# Reshaping a minibinder against an erythromycin biosynthesis CIII-like domain

The target was an erythromycin biosynthesis protein CIII-like C-terminal domain-containing protein from Anaerolineales, and the starting design was an 81-residue minibinder. Every structure and outcome here came from computation, with no assay behind it.

Target sequence: MVIHHGGAGTTSAGLRAGIPNIVVPFTADQPFWGSRVFASGAGPKPILVKNLSVEKLAQAIVEAESNVIRQQAQAIGQVIRGEDGVGEAIRLIESYVFEFENPD

Starting design: MSERLKKIKFGFKKDSPDSPEDKGLMAVRFALANGKPEIADELAKRYLGGVSFEEIKEYLDKMEKIFSATVKYLDEKEANQ

The predicted pose of the binder on its target:
């Protein structure tokens, strides 16, 4: 799964990778993409950063680990990748920067 | 590092070379890494919908803290089951 701010480019990459997206927007302009992810079934309901808590993020992670969300995210990614295949999905996932794991 | 930290990607991703929002975030991070906070603030205003550098930093700091605590909480909860 991927956790991000809901930018259009980041959301598109997460969906193309076929993995669940957890969207935590910090501006009014970013909740739109969180809403589209949720409506597609590729991720849990978005969490505005002002409302973010350990409990809410924990619930979102557990939901994103569910078979229902994982299978739907995978199906959407297959539709998006139609011609690209598994290798492109791996490259997309690996291109996400692990800012939390690599703070420098 | 917990197994969840290995499976959960956190960050920003460029899906095309010309995504203005993702390019802006990468440029802000590059300016910060080179000790140029005034440039980082201008780039945030230009590419991130007028969000200040301080707002971005606050967001990233909060996300890092809450995410780390959440993974620890979940790992402990599962160990107790």
């Amino acid at each position: 799964m991927v956790i991000h701010h809901g930018g259009a480019g980041t959301t598109s990459a997460g969906l193309r990778a076929g993995i669940p997206n957890i969207v935590v927007p910090f501006t009014a302009d970013q909740p739109f993409w969180g809403s589209r992810v949720f409506a597609s079934g590729a991720g849990p309901k978005p969490i505005l950063v002002k409302n973010l808590s350990v409990e809410k993020l924990a619930q979102a992670i557990v939901e994103a680990e569910s078979n229902v969300i994982r299978q739907q995210a995978q199906a959407i990614g297959q539709v998006i990748r139609g011609e690209d295949g598994v290798g492109e999905a791996i490259r997309l996932i690996e291109s996400y920067v692990f800012e939390f794991e690599n703070p420098d | 590092m917990s197994e969840r930290l290995k499976k959960i990607k956190f960050g920003f991703k460029k899906d095309s070379p010309d995504s203005p929002e993702d390019k802006g975030l990468m440029a802000v991070r590059f300016a910060l890494a080179n000790g140029k906070p005034e440039i980082a603030d201008e780039l945030a205003k230009r590419y991130l919908g007028g969000v200040s550098f301080e707002e971005i930093k606050e967001y990233l700091d909060k996300m890092e803290k809450i995410f780390s605590a959440t993974v620890k909480y979940l790992d402990e909860k599962e160990a107790n089951q």

The binder laid a short strand alongside the target's first strand, with Lys9 and Gly11 making backbone hydrogen bonds to target Met1 and Ile3, and Ile8 and Phe10 adding side-chain contact. Its fourth helix, from Tyr59 to Leu74, crossed a largely hydrophobic surface including target Val24, Phe26, Leu52, Val54, Leu57, Ala58 and Ile61. Binder Arg4 formed a salt bridge with target Glu65, and binder Asp22 hydrogen-bonded to target Thr10.

All swaps were in the binder. Each design was built from and compared with the reference, meaning the best design up to that point.

## 1. Asp15Gln + Glu64Lys + Ile66Thr

These swaps made the binder far less sticky in the prediction, and no reliable complex emerged. Loop residue Asp15 had only grazed target Ala13, and Glu64 had no lasting partner, but Ile66, on the fourth helix, had rested against target Leu52, Ser53 and Leu57. A smaller, polar threonine in that greasy spot is the natural suspect, though the swaps were not separated.

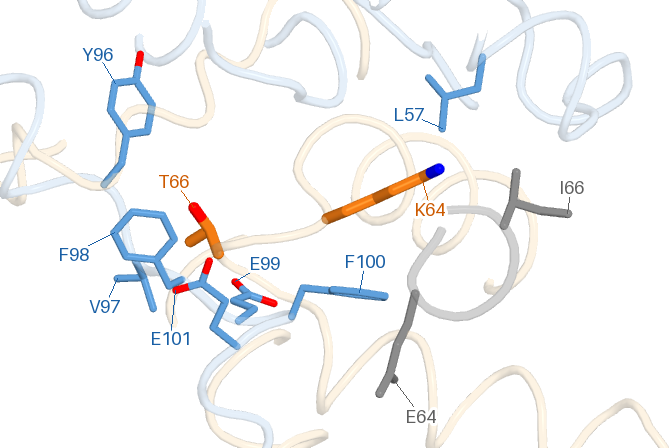
Ile66Thr and Glu64Lys laid onto the earlier pose, with target residues including Leu57 and Tyr96 to Glu101; old side chains are gray, new ones orange and the target's blue. Only one of the repeated predictions is pictured each time, with dashes for its possible hydrogen bonds; the description keeps to bonds found in a majority of the models.

## 2. Phe10Leu

With Phe10Leu, binding was predicted to improve, and this design became the reference. Both side chains reached from the binder's strand to target Ile3, but the pose shifted. Perhaps the smaller leucine let the binder settle more comfortably while keeping the contact hydrophobic.

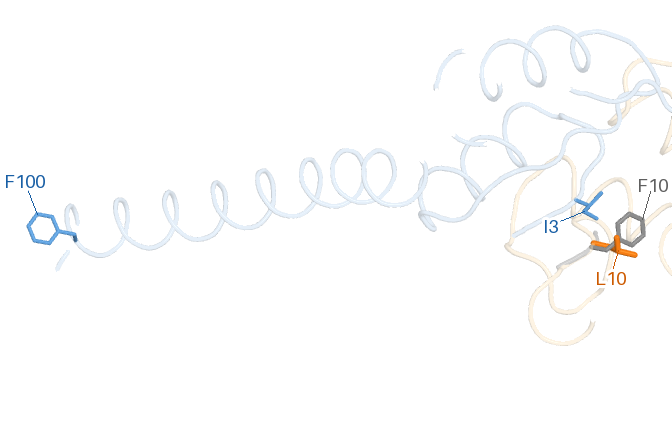
Phe10Leu with target Ile3 and Phe100.

## 3. Ala69Glu

The computed verdict on Ala69Glu was no real change, so the reference stood. Alanine and glutamate alike only brushed target Val54, suggesting an edge position on the fourth helix where a charge could stay solvated. Elsewhere, binder Pro17 met target Gly9, and binder Glu21 came near the like charge of target Asp29.

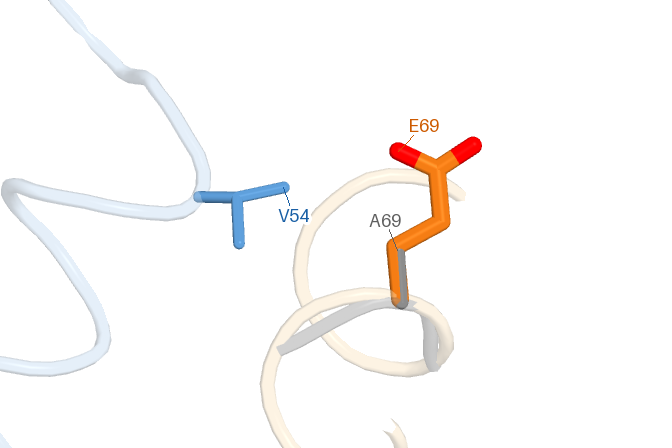
Ala69Glu with target Val54.

## 4. Lys7Leu + Leu10Phe + Pro17Ile

Relative to the reference, this trio weakened the modelled association. Position 7 still just skimmed target Met1, and position 17 had no consistent partner before or after. The restored Phe10 touched target Phe100 as well as Ile3, but the pose shifted and binder Tyr59 lost its side-chain contact with target Val24. That agrees with the earlier preference for leucine, although the other swaps may have contributed.

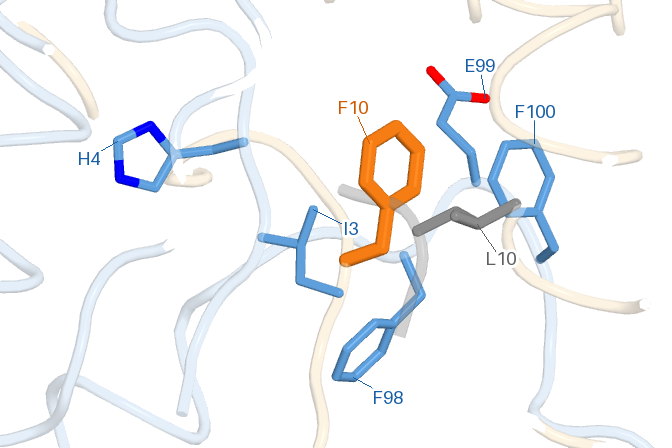
Leu10Phe with target Ile3, His4, Phe98, Glu99 and Phe100.

## 5. Thr70Tyr

Thr70Tyr left the binder about as sticky as before in the model, and was not kept. The tyrosine retained threonine's contacts with target Leu57 and Ala58 and reached Ile61. Further along the helix, however, binder Tyr73 and Leu74 lost target Ala58, and Leu74 also lost Ile61. Despite some gains elsewhere, the ring seems mostly to have taken over its neighbours' work.

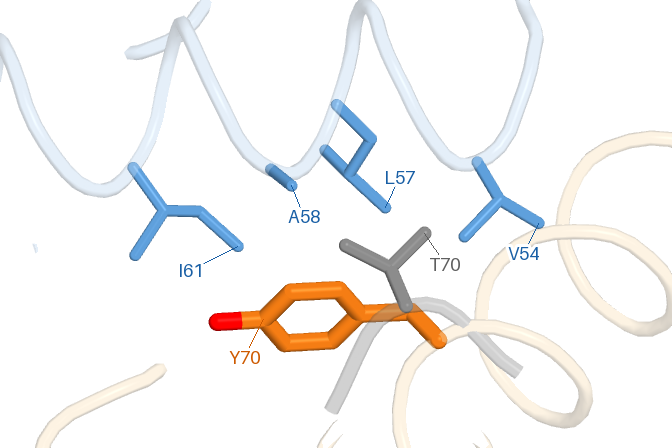
Thr70Tyr with target Val54, Leu57, Ala58 and Ile61.

## 6. Tyr73Phe

With Tyr73Phe, binding was expected to stay about the same, and the reference was unchanged. Either ring lay against target Val54 and Ala58, so the hydroxyl apparently added little on this nonpolar patch.

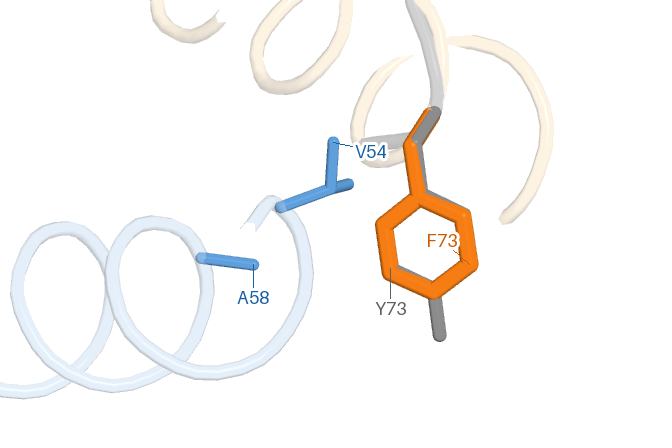
Tyr73Phe with target Val54 and Ala58.

## 7. Ile66Val + Ala69Gly + Tyr73Leu

The predicted verdict was severe impairment, with no trustworthy placement of the binder. Ile66 had covered target Leu52, Ser53, Val54 and Leu57, Ala69 had grazed Val54, and Tyr73 had covered Val54 and Ala58. All three swaps removed bulk from one face of the fourth helix, and glycine also tends to loosen helices. The damage may well have been cumulative.

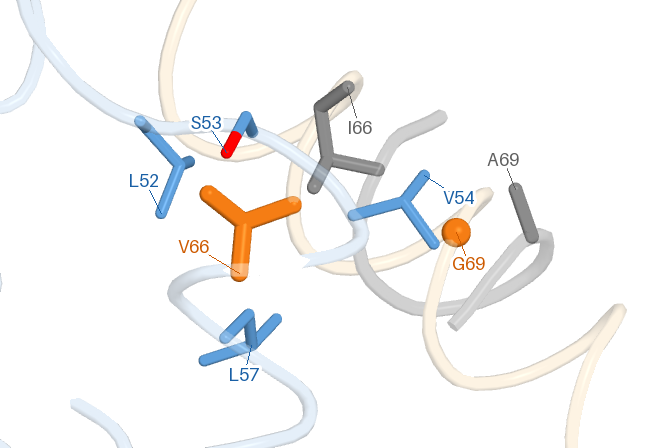
Ile66Val and Ala69Gly laid onto the earlier pose, with target Leu52, Ser53, Val54 and Leu57.

## 8. Ile66Met

Ile66Met did not appreciably alter the computed association, so isoleucine stayed. Methionine held target Leu52, Ser53 and Val54 but gave up Leu57, while binder Lys62 gained contact with target Val49. Another sizeable hydrophobic side chain could evidently serve here.

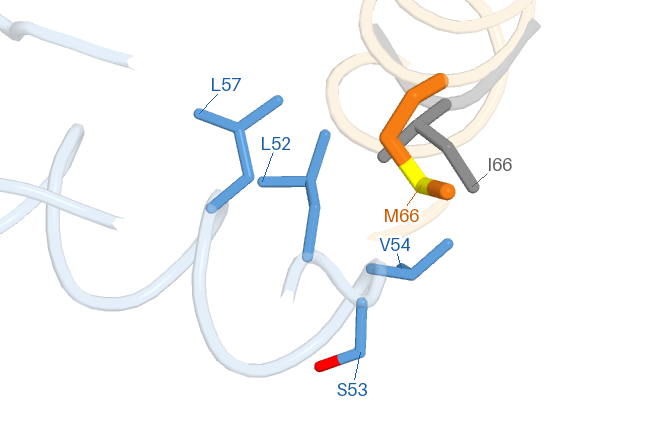
Ile66Met with target Leu52, Ser53, Val54 and Leu57.

## 9. Lys9Ala + Tyr59Leu + Thr70Val

This combination rendered the modelled binder much less sticky, and its position became uncertain. Lys9 had bonded to target Met1 and Ile3 through its backbone, which alanine could also do, and valine resembles the threonine that sat against target Leu57 and Ala58. Tyr59 had spanned target His5, Val24, Phe26 and Val49 and hydrogen-bonded to the Val24 backbone. Leucine has neither its reach nor its hydroxyl, making this the likeliest cause, though it was not tested alone.

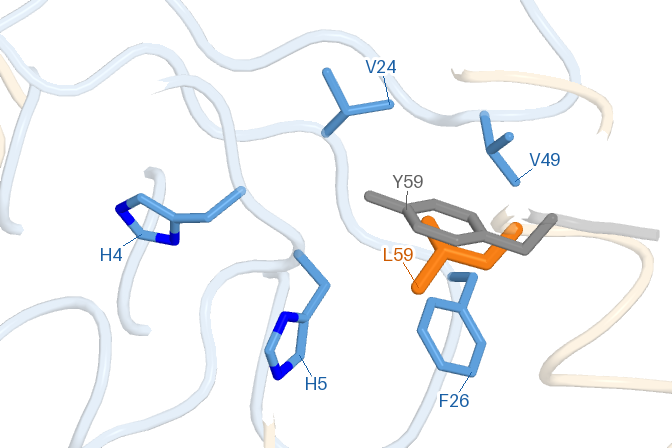
Tyr59Leu laid onto the earlier pose, with target His4, His5, Val24, Phe26 and Val49.

## 10. Ala33Glu + Phe53Ala + Thr70Ala

With these swaps, predicted binding improved, and all three were carried into the new reference. Positions 33 and 53, on the second and fourth helices, had no persistent target contact in either form. Ala70 kept target Leu57 and Ala58, and binder Pro17 now lay against target Val2, Ala13 and Gly14. Alanine suits both a helix and a nonpolar surface, but the gain cannot be assigned to one swap.

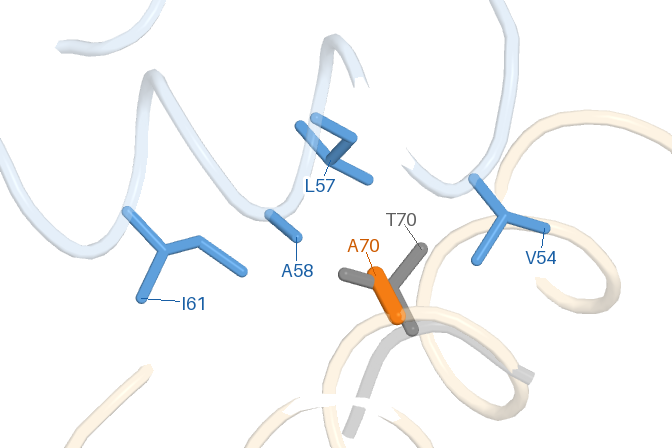
Thr70Ala with target Val54, Leu57, Ala58 and Ile61.

## 11. Ile66Pro

The model's verdict on Ile66Pro was heavy impairment, with no dependable docking. Isoleucine had been nestled against target Leu52, Val54 and Leu57. Proline is shorter and lacks the amide hydrogen a helix needs, so it probably cost those contacts and distorted the helix too.

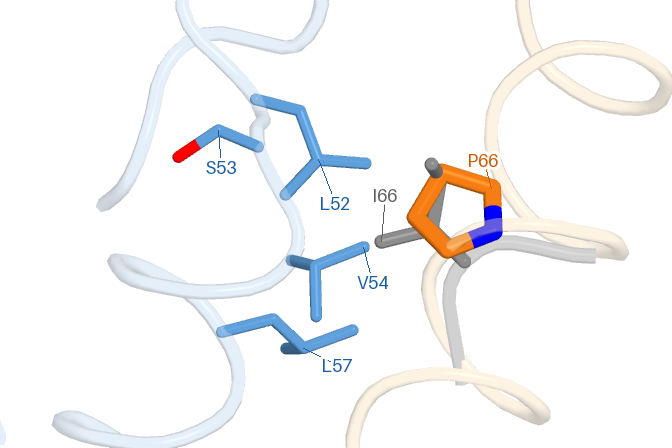
Ile66Pro with target Leu52, Ser53, Val54 and Leu57.

## 12. Met63Lys

Against the reference, Met63Lys greatly weakened the predicted association. Methionine had reached from the fourth helix to target Ile3 and Val24, whereas lysine held on to nothing. Binder Pro17 also lost target Val2, Ala13 and Gly14. The two side chains are similar in length, which points to the cost of burying a charge among hydrophobic residues.

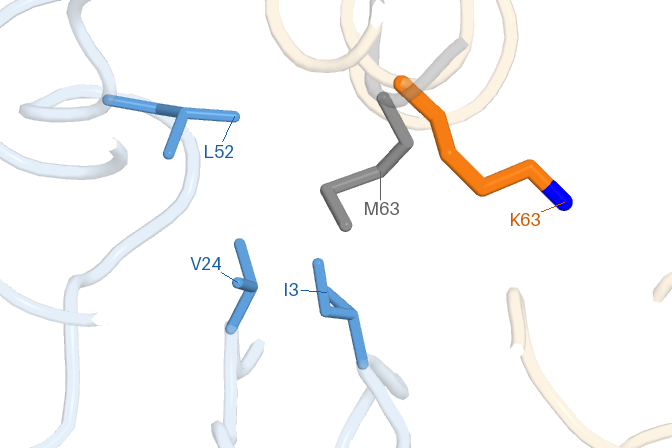
Met63Lys with target Ile3, Val24 and Leu52.

## 13. Glu21Asn + Met63Gln + Ala70Trp

These swaps left the binder far less sticky by computation, without a credible bound arrangement. Glu21, on the second helix, had touched target Gly7 and hydrogen-bonded to Gly9 and Thr10, which the shorter asparagine might not reach. Glutamine put a polar group where Met63 had met target Ile3 and Val24. Tryptophan may have crowded target Leu57 and Ala58, though tyrosine had been tolerated there. Any of the three could have contributed.

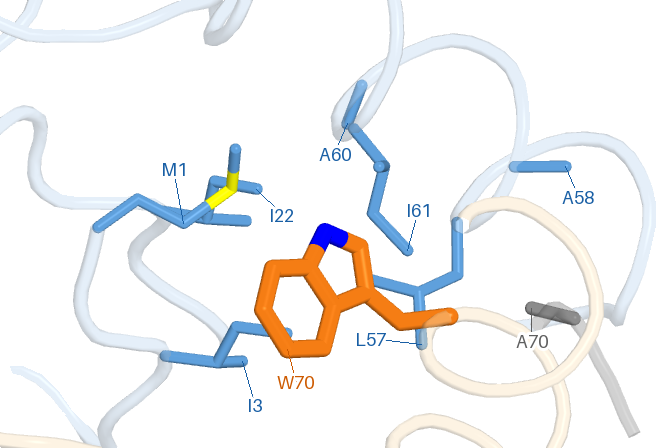
Ala70Trp laid onto the earlier pose, with target residues including Ile3, Leu57, Ala58 and Ile61.

## 14. Arg4Asn

With Arg4Asn, binding was predicted to weaken. The salt bridge from the binder's first helix to target Glu65 dwindled to a glancing touch, as one would expect of a short, neutral side chain. Binder Ser19 and Tyr59 also lost hydrogen bonds to the backbone of target Thr10 and His5, respectively, so the effect seems to have spread.

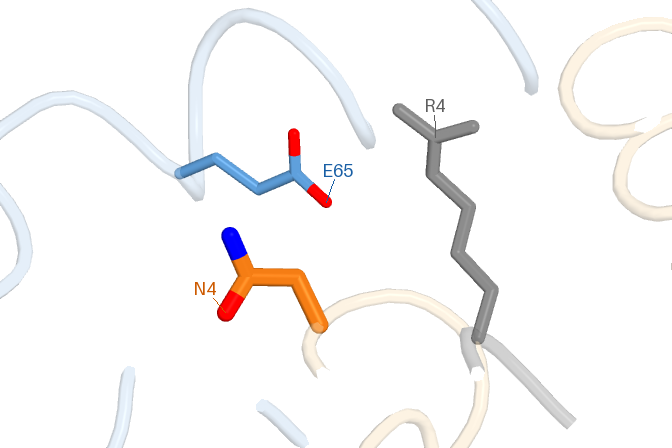
Arg4Asn with target Glu65, the old binder laid onto the new pose.

## 15. Lys62Arg

The computed verdict for Lys62Arg was essentially no change, and lysine was retained. It had leaned on target Val49 and hydrogen-bonded to its backbone, while arginine bonded to the backbone of target Leu52. One long donor on the fourth helix apparently traded evenly for another.

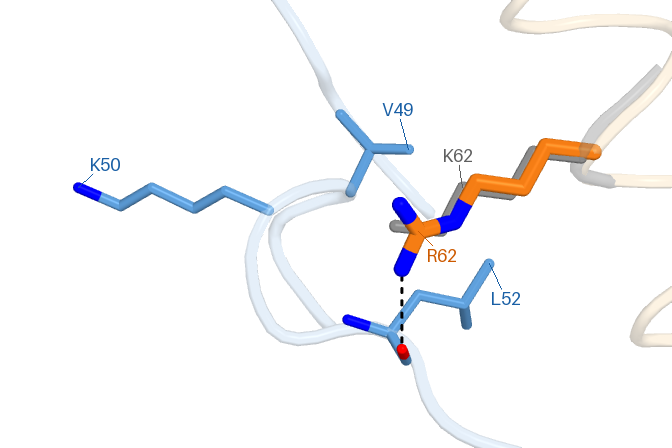
Lys62Arg with target Val49, Lys50 and Leu52.

## 16. Arg4Lys + Leu48Met + Tyr73Phe

Together these swaps weakened the modelled association. Lys4 kept the positive charge but not the salt bridge to target Glu65. Loop residue Leu48 had sat against target Phe26 and Thr27, whereas methionine only skimmed Thr27 and Gln30. Phe73 held target Ala58 but lost Val54, and binder Pro17 shed contacts too. Since Tyr73Phe alone had been neutral, the other two swaps are the stronger suspects.

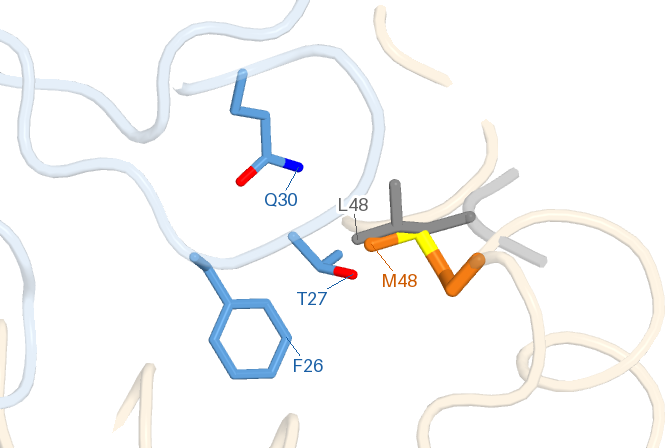
Leu48Met with target Phe26, Thr27 and Gln30.

## 17. Pro17Tyr + Glu21Lys + Ala70Val

This set made the binder less sticky in the prediction. Tyr17 kept target Val2 and Ala17 but exchanged Ala13 and Gly14 for Ile19, and Val70 added target Val54 to Leu57 and Ala58. Lys21 lost glutamate's hold on target Gly7, Gly9 and Thr10, and binder Ser19 let go of Thr10, although binder Asp22 gained a backbone bond there. Losing a hydrogen-bond acceptor at position 21 plausibly outweighed the new contacts.

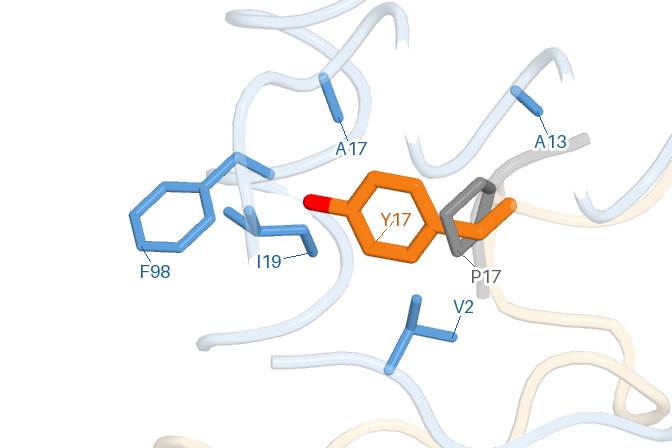
Pro17Tyr with target Val2, Ala13, Ala17, Ile19 and Phe98, the old binder laid onto the new pose.

## 18. Leu25Met + Lys65Glu + Ala69Glu

With these swaps, predicted binding improved greatly, and the design became the reference. Met25, on the second helix, kept target His5 and extended to Phe26. Binder position 65 remained clear of the target, and Glu69 lay against target Val54 as alanine had. Binder Asp18 and Ser19 gained target Ala13 and Gly9, respectively, and Glu21 hydrogen-bonded to target His5, while Pro17 lost Val2, Ala13 and Gly14. Methionine's reach is an attractive explanation, since Ala69Glu had been neutral on an earlier background, but Leu25Met was never isolated.

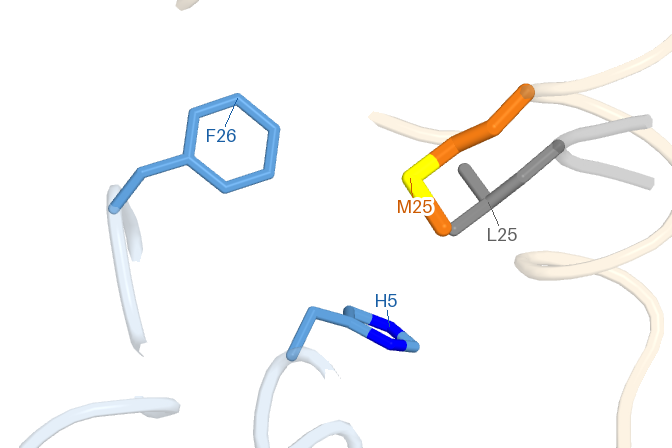
Leu25Met with target His5 and Phe26.

## What this target wants from a binder

That last design was the best overall, predicted to bind far better than the start and with a confidently modelled interface. It carried Phe10Leu + Leu25Met + Ala33Glu + Phe53Ala + Lys65Glu + Ala69Glu + Thr70Ala.

Final design: MSERLKKIKLGFKKDSPDSPEDKGMMAVRFALENGKPEIADELAKRYLGGVSAEEIKEYLDKMEEIFSEAVKYLDEKEANQ

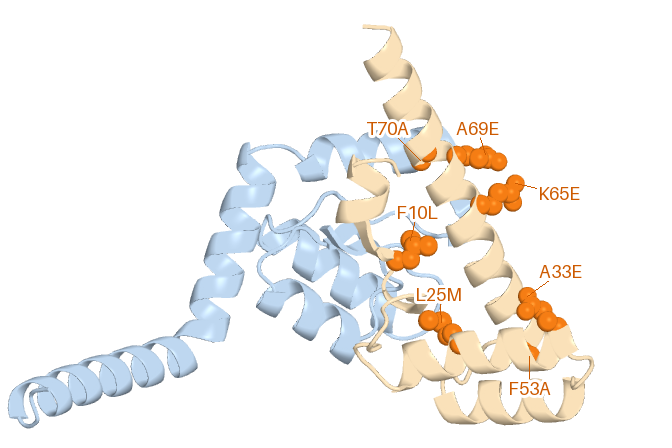
The whole final complex, with the target pale blue, the binder pale orange and side chains that differ from the start as orange spheres.

The predictions favored a binder strand paired with target Met1 to Ile3, with leucine rather than phenylalanine at position 10, beside an intact hydrophobic helix. On that helix they favored a nonpolar Met63 against target Val24 and isoleucine or methionine at position 66 against target Leu52 and Val54. Tyr59, with its ring and hydrogen bond, also looked important, on less direct evidence. Either tyrosine or phenylalanine served at position 73, and extra bulk at position 70 brought no predicted gain.

Around this core, the models favored Arg4 opposite target Glu65, a long hydrogen-bond donor at position 62, and tolerated a charge at position 69. Judging only from combined swaps, they also favored Glu21 near the target's His5 to Thr10 stretch, and Met25 and Leu48 against target Phe26.

The predictions argued most clearly against a charge at binder position 63, proline at position 66 and giving up the Arg4 salt bridge. Designs that shrank side chains or added polarity on the helix's contact face in several-swap combinations often fared badly too, though the outcome depended on the position.